The target is Protease I.

Target sequence: MTVRVAVLAADGTEEIELTSPVAVLRVAGAEVTIISLQKGEFQAVKGDIYPSNRITAERAVADSSPADYDALLLPGGVFSPDKLRMDPVAVDFIRDLATAGKPVATICHGSQSLIEAGVLQGRRGTSWPAIRTDLANAGATWVDEAVVIDGNLLFSRSPDDLDAFNPAIVKHFGLAG

Starting minibinder: SSFPQLAETVQERLEETENPEVMELVEAFRKFFRKFLAKYIDVDDPKEFLSLFKESFEEFLEEQGIEDEEEFLEKLKQ

Every structure and outcome here is computed, with no affinity measurement behind it.

Round 1 makes the edits E8K and L14W in the binder's first helix, where Glu8 rests against target Ala23 and Leu14 grazes target Arg26. Predicted affinity is essentially unchanged, so the baseline stands. Lys8 keeps the Ala23 contact and Trp14 finds no steady partner, suggesting that the charge at position 8 matters little.

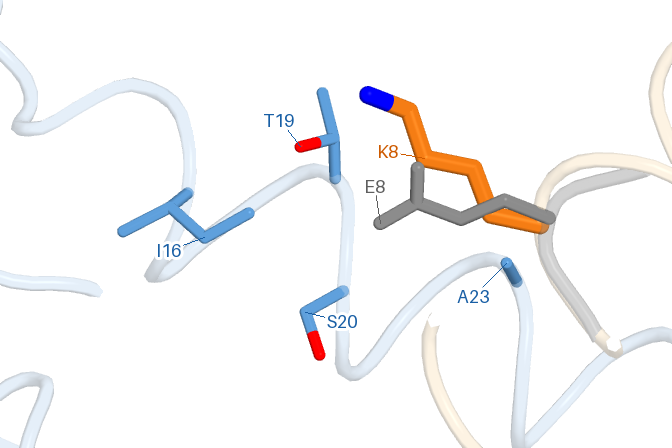
E8K near target Thr19, Ser20 and Ala23, with the old side chain gray, the new one orange and target residues blue. Only one of the repeated predictions is pictured each time, with dashes for its possible hydrogen bonds; a bond that most other predictions lack is treated as absent in the text.

Round 2 tries L50H in the third helix, where Leu50 lies against target Asp163. The variant is a better predicted binder and becomes the baseline. His50 keeps that packing and adds a hydrogen bond to the Asp163 backbone. A ring that can do both probably suits this polar spot better than leucine.

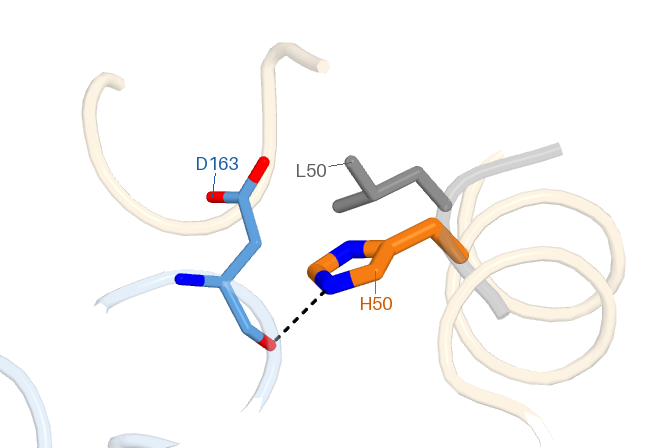
L50H beside target Asp163.

Round 3 pairs F33Y with R34L in the second helix. Phe33 covers target Val27 and Ala28, and Arg34 also touches Ala28. Predicted affinity decreases, and both edits are dropped. The new residues keep the same partners, though binder Ile41 loses target Val170. Tyrosine's hydroxyl may sit poorly on this nonpolar patch, but R34L could also be responsible.

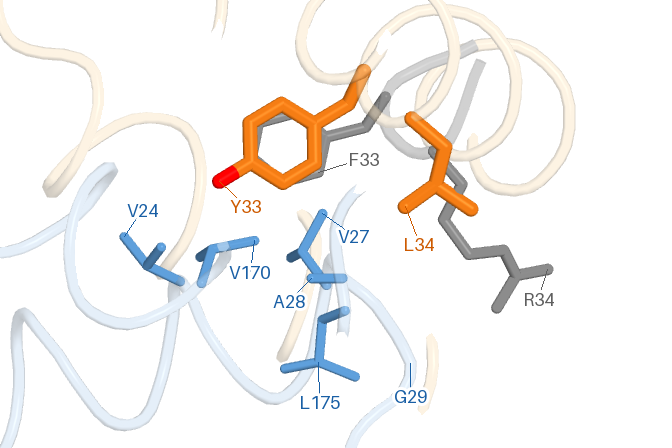
F33Y and R34L near target Val24, Val27 and Ala28.

Round 4 combines R30L, F33W and D42Q. Arg30 hydrogen-bonds to the backbone of target Arg26, Phe33 sits on target Val27 and Ala28, and the binder's loop residue Asp42 forms a salt bridge with target Lys171. This is expected to be a much weaker binder and is discarded. It has no reliable modelled placement on the target. Losing polar anchors or crowding position 33 could each explain that.

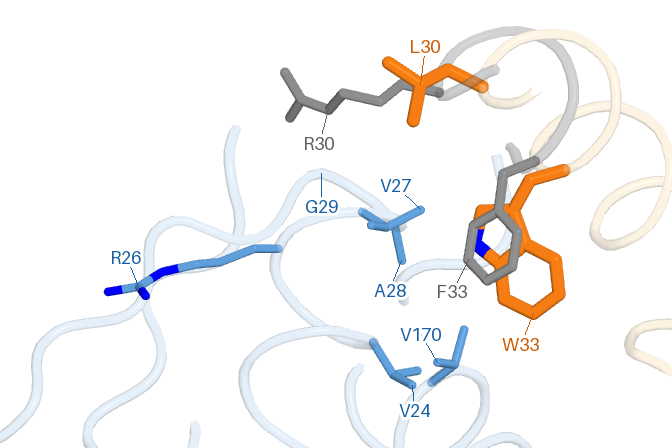
R30L and F33W near target Arg26, Val27 and Ala28.

Round 5 brings L37S and D44E. Leu37 nestles against target Ala28 and Val170, while Asp44 has no lasting contact. The pair is expected to reduce affinity and is not kept. Ser37 only brushes target Val170 and Ala176, Glu44 stays unengaged, and binder Ile41 and Pro46 each lose some packing. Serine is probably too small and polar to fill leucine's place.

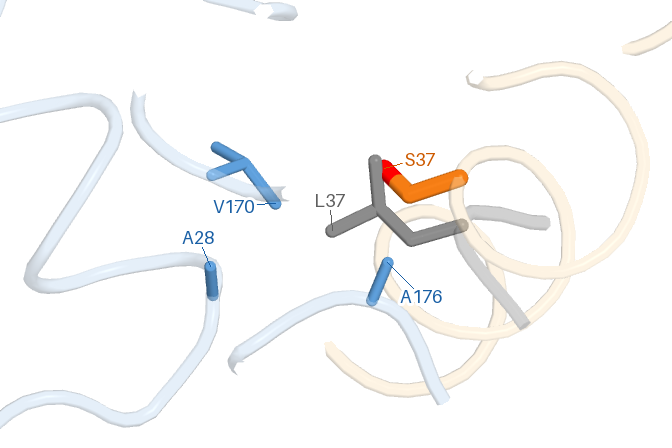
L37S near target Ala28, Val170 and Ala176.

Round 6 tests F33M and D42K, replacing the ring over target Val27 and Ala28 and the acid paired with target Lys171. Predicted affinity decreases sharply, leaving the baseline in place. The binder's position on the target becomes uncertain. Lys42 might repel Lys171, and methionine lacks phenylalanine's flat face, but their effects cannot be separated.

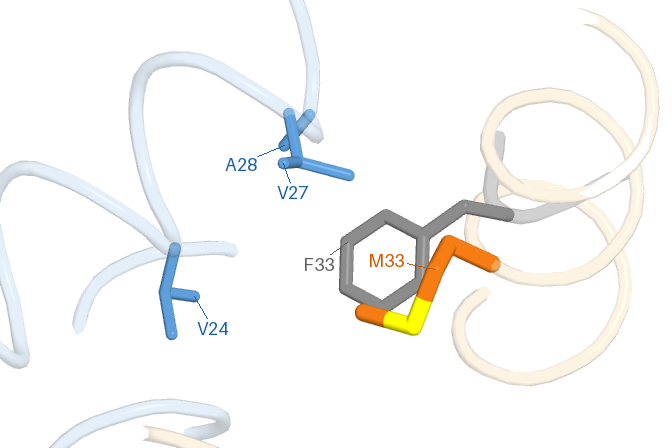
F33M near target Val24, Val27 and Ala28.

Round 7 introduces P4L and I41K. Pro4 skims target Ser20, Asp163 and Asn166, while Ile41 contacts target Pro167, Val170, Lys171 and Ala176. The result is a far better predicted binder, and both edits carry forward. Leu4 settles onto target Leu162, Asp163 and Asn166, and the Lys41 backbone hydrogen-bonds to target Lys171. Binder Asp44 takes over the Lys171 salt bridge from Asp42, while binder Ser1 and Gln11 gain hydrogen bonds to target Asp163 and Arg26, respectively. Such scattered changes suggest the binder seats itself differently, so neither edit gets sole credit.

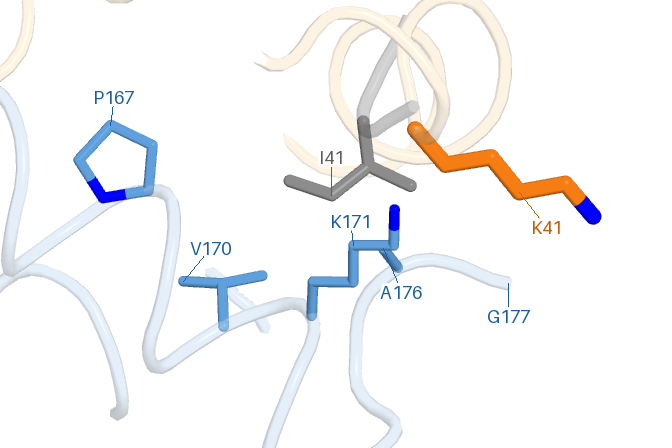
I41K near target Pro167, Val170, Lys171 and Ala176.

Round 8 applies A7M and R34K, where Ala7 touches target Val24 and Arg34 touches target Ala28. These edits are expected to enhance affinity and join the baseline. Met7 spreads across target Ala23, Val24 and Val27, whereas Lys34 makes only glancing contact. Binder Leu14 gains packing against target Arg26, though binder Phe3 and Leu4 lose some. Fuller coverage of the nonpolar patch by methionine is a plausible reason.

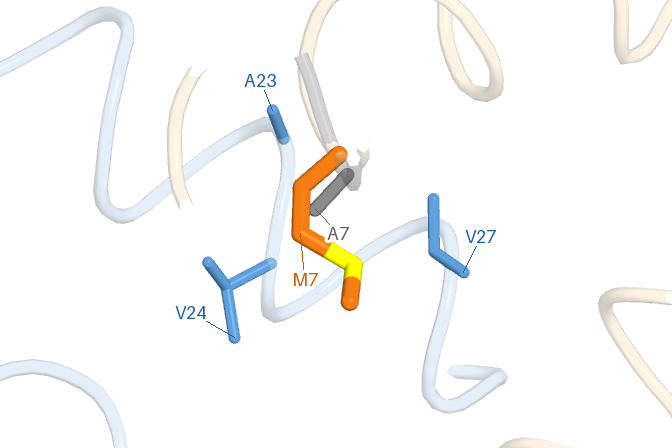
A7M near target Ala23, Val24 and Val27.

Round 9 makes Q11H, L14M and F49W. Gln11 lies against target Ala23 and Arg26, hydrogen-bonding to the latter. Leu14 also leans on Arg26, and Phe49 on target Pro167. Predicted affinity increases, and all three edits are adopted. Each new residue keeps its predecessor's partners. Elsewhere, binder Leu4 packs more fully and Phe33 regains target Val24, while Met7 loses target Ala23. The fit may be snugger, but the contacts single out no cause.

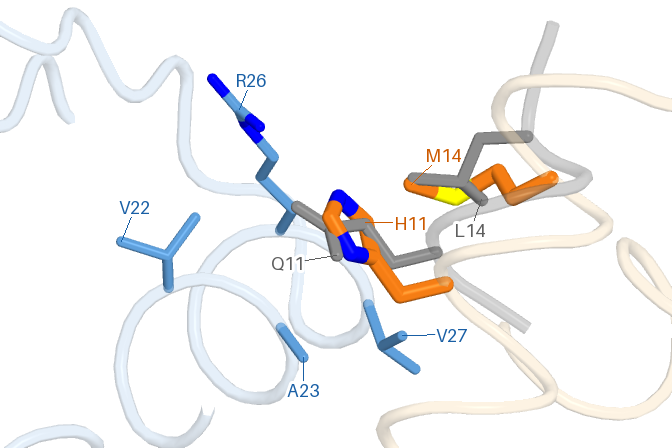
Q11H and L14M near target Ala23, Arg26 and Val27.

Round 10 tries E8Q, at a residue lightly touching target Thr19, Ser20 and Ala23. Predicted affinity holds about level, and Glu8 stays. Gln8 makes the same faint contacts, again suggesting indifference to charge here.

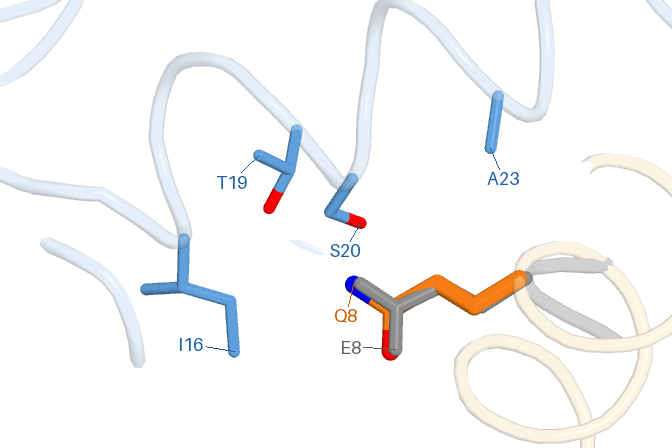
E8Q near target Thr19, Ser20 and Ala23.

Round 11 pairs L4D with A38W. Leu4 rests on target Leu162 and Asp163, and Ala38 just reaches target Ala176 and Gly177. The variant is a comparable predicted binder and is set aside. Asp4 hydrogen-bonds to target Ser20 but sits near the like charge of Asp163, while Trp38 lies against Gly177. Gains and losses may cancel, or leucine may simply be dispensable.

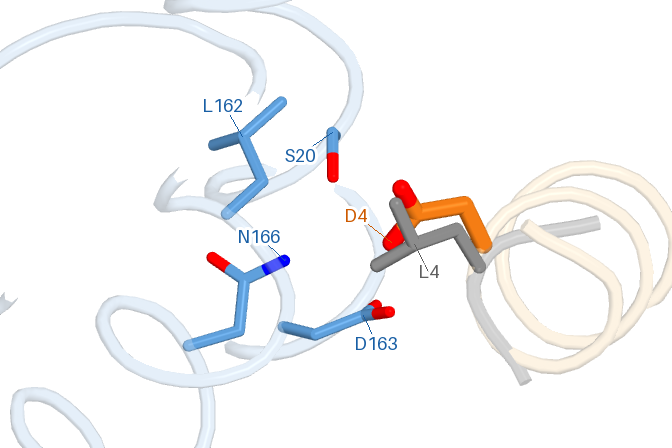
L4D near target Ser20, Leu162, Asp163 and Asn166.

Round 12 makes S1N, where Ser1 hydrogen-bonds to target Asp163. No real change in affinity is expected, so serine remains. Asn1 supplies the same bond, although binder Leu4 slips off Asp163. Either small polar residue seems adequate.

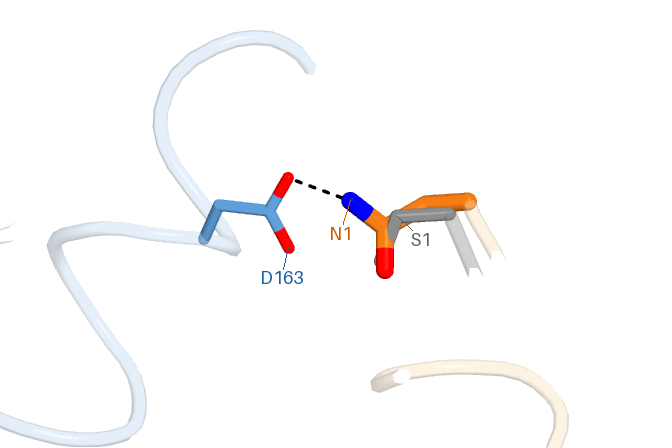
S1N beside target Asp163.

Round 13 combines M14F and L37K. Met14 contacts target Arg26, and Leu37 contacts target Val170 and Ala176. This is a much poorer predicted binder, and neither edit is kept. Phe14 has no steady contact, and binder Phe33 loses target Val24. Lys37 retains the packing and adds hydrogen bonds to the backbones of target Ala28 and Leu175. The cost of burying a charge may outweigh those bonds, though M14F could contribute too.

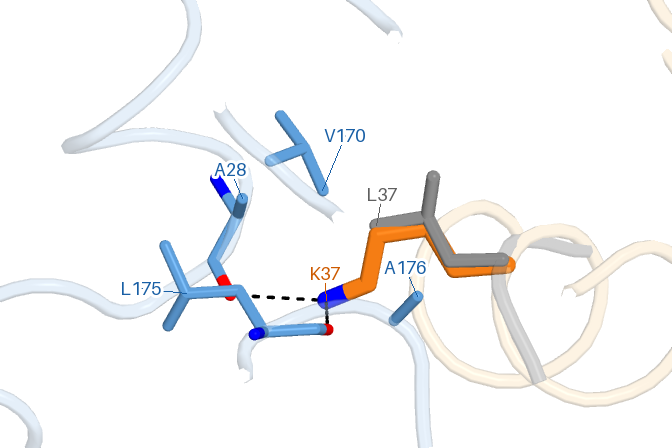
L37K near target Ala28, Val170, Leu175 and Ala176.

Round 14 tests K41M. Lys41 touches target Ala176 and bonds through its backbone to target Lys171. Predicted affinity stays much the same, as does the baseline. Met41 preserves both interactions, which suggests that the lysine's charge is unnecessary.

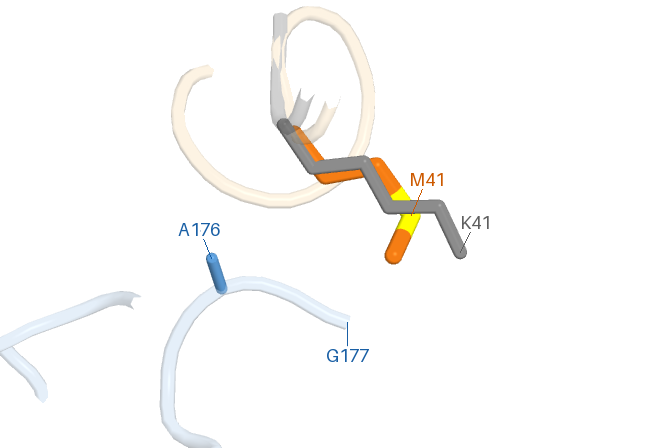
K41M near target Ala176 and Gly177.

Round 15 tries A38V, at the fringe of target Ala176 and Gly177. It is expected to bind about equally well and is not adopted. Val38 also hardly reaches them, so its extra bulk apparently adds little.

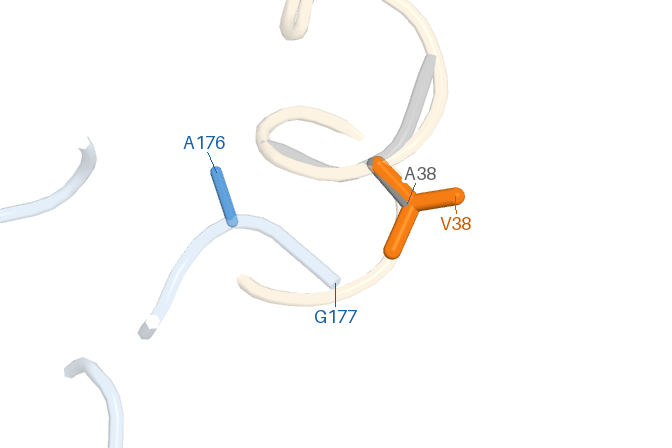
A38V near target Ala176 and Gly177.

The best design overall comes from round 9 and is expected to be a far stronger binder than the start. It carries P4L, A7M, Q11H, L14M, R34K, I41K, F49W and L50H.

Final sequence: SSFLQLMETVHERMEETENPEVMELVEAFRKFFKKFLAKYKDVDDPKEWHSLFKESFEEFLEEQGIEDEEEFLEKLKQ

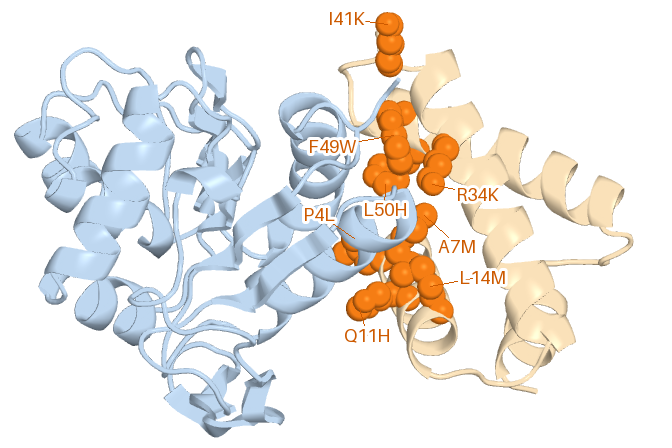
The whole final complex, with the target pale blue, the binder pale orange and the changed side chains as orange spheres.

The predictions favor nonpolar coverage of target Val24, Val27 and Ala28, supplied by binder Met7, Val10, Phe29 and Phe33. They also favor leucine at binder position 37 against target Val170 and Ala176, and an aromatic ring at 49 over target Pro167. Around these sit polar anchors: binder His11 and Arg30 engage target Arg26, with Met14 packed alongside, and binder Ser1 and His50 engage target Asp163. Target Lys171 pairs with an acid in the binder's loop and with the backbone at position 41. Of these choices, only His50 improves predicted binding as a lone edit.

Binder positions 1, 8 and 38 tolerate the substitutions tried, and 41 accepts either lysine or methionine. The predictions argue against replacing binder Phe33, putting a small polar or charged residue at 37, or removing the loop's Asp42, although each warning comes from edits made in combination.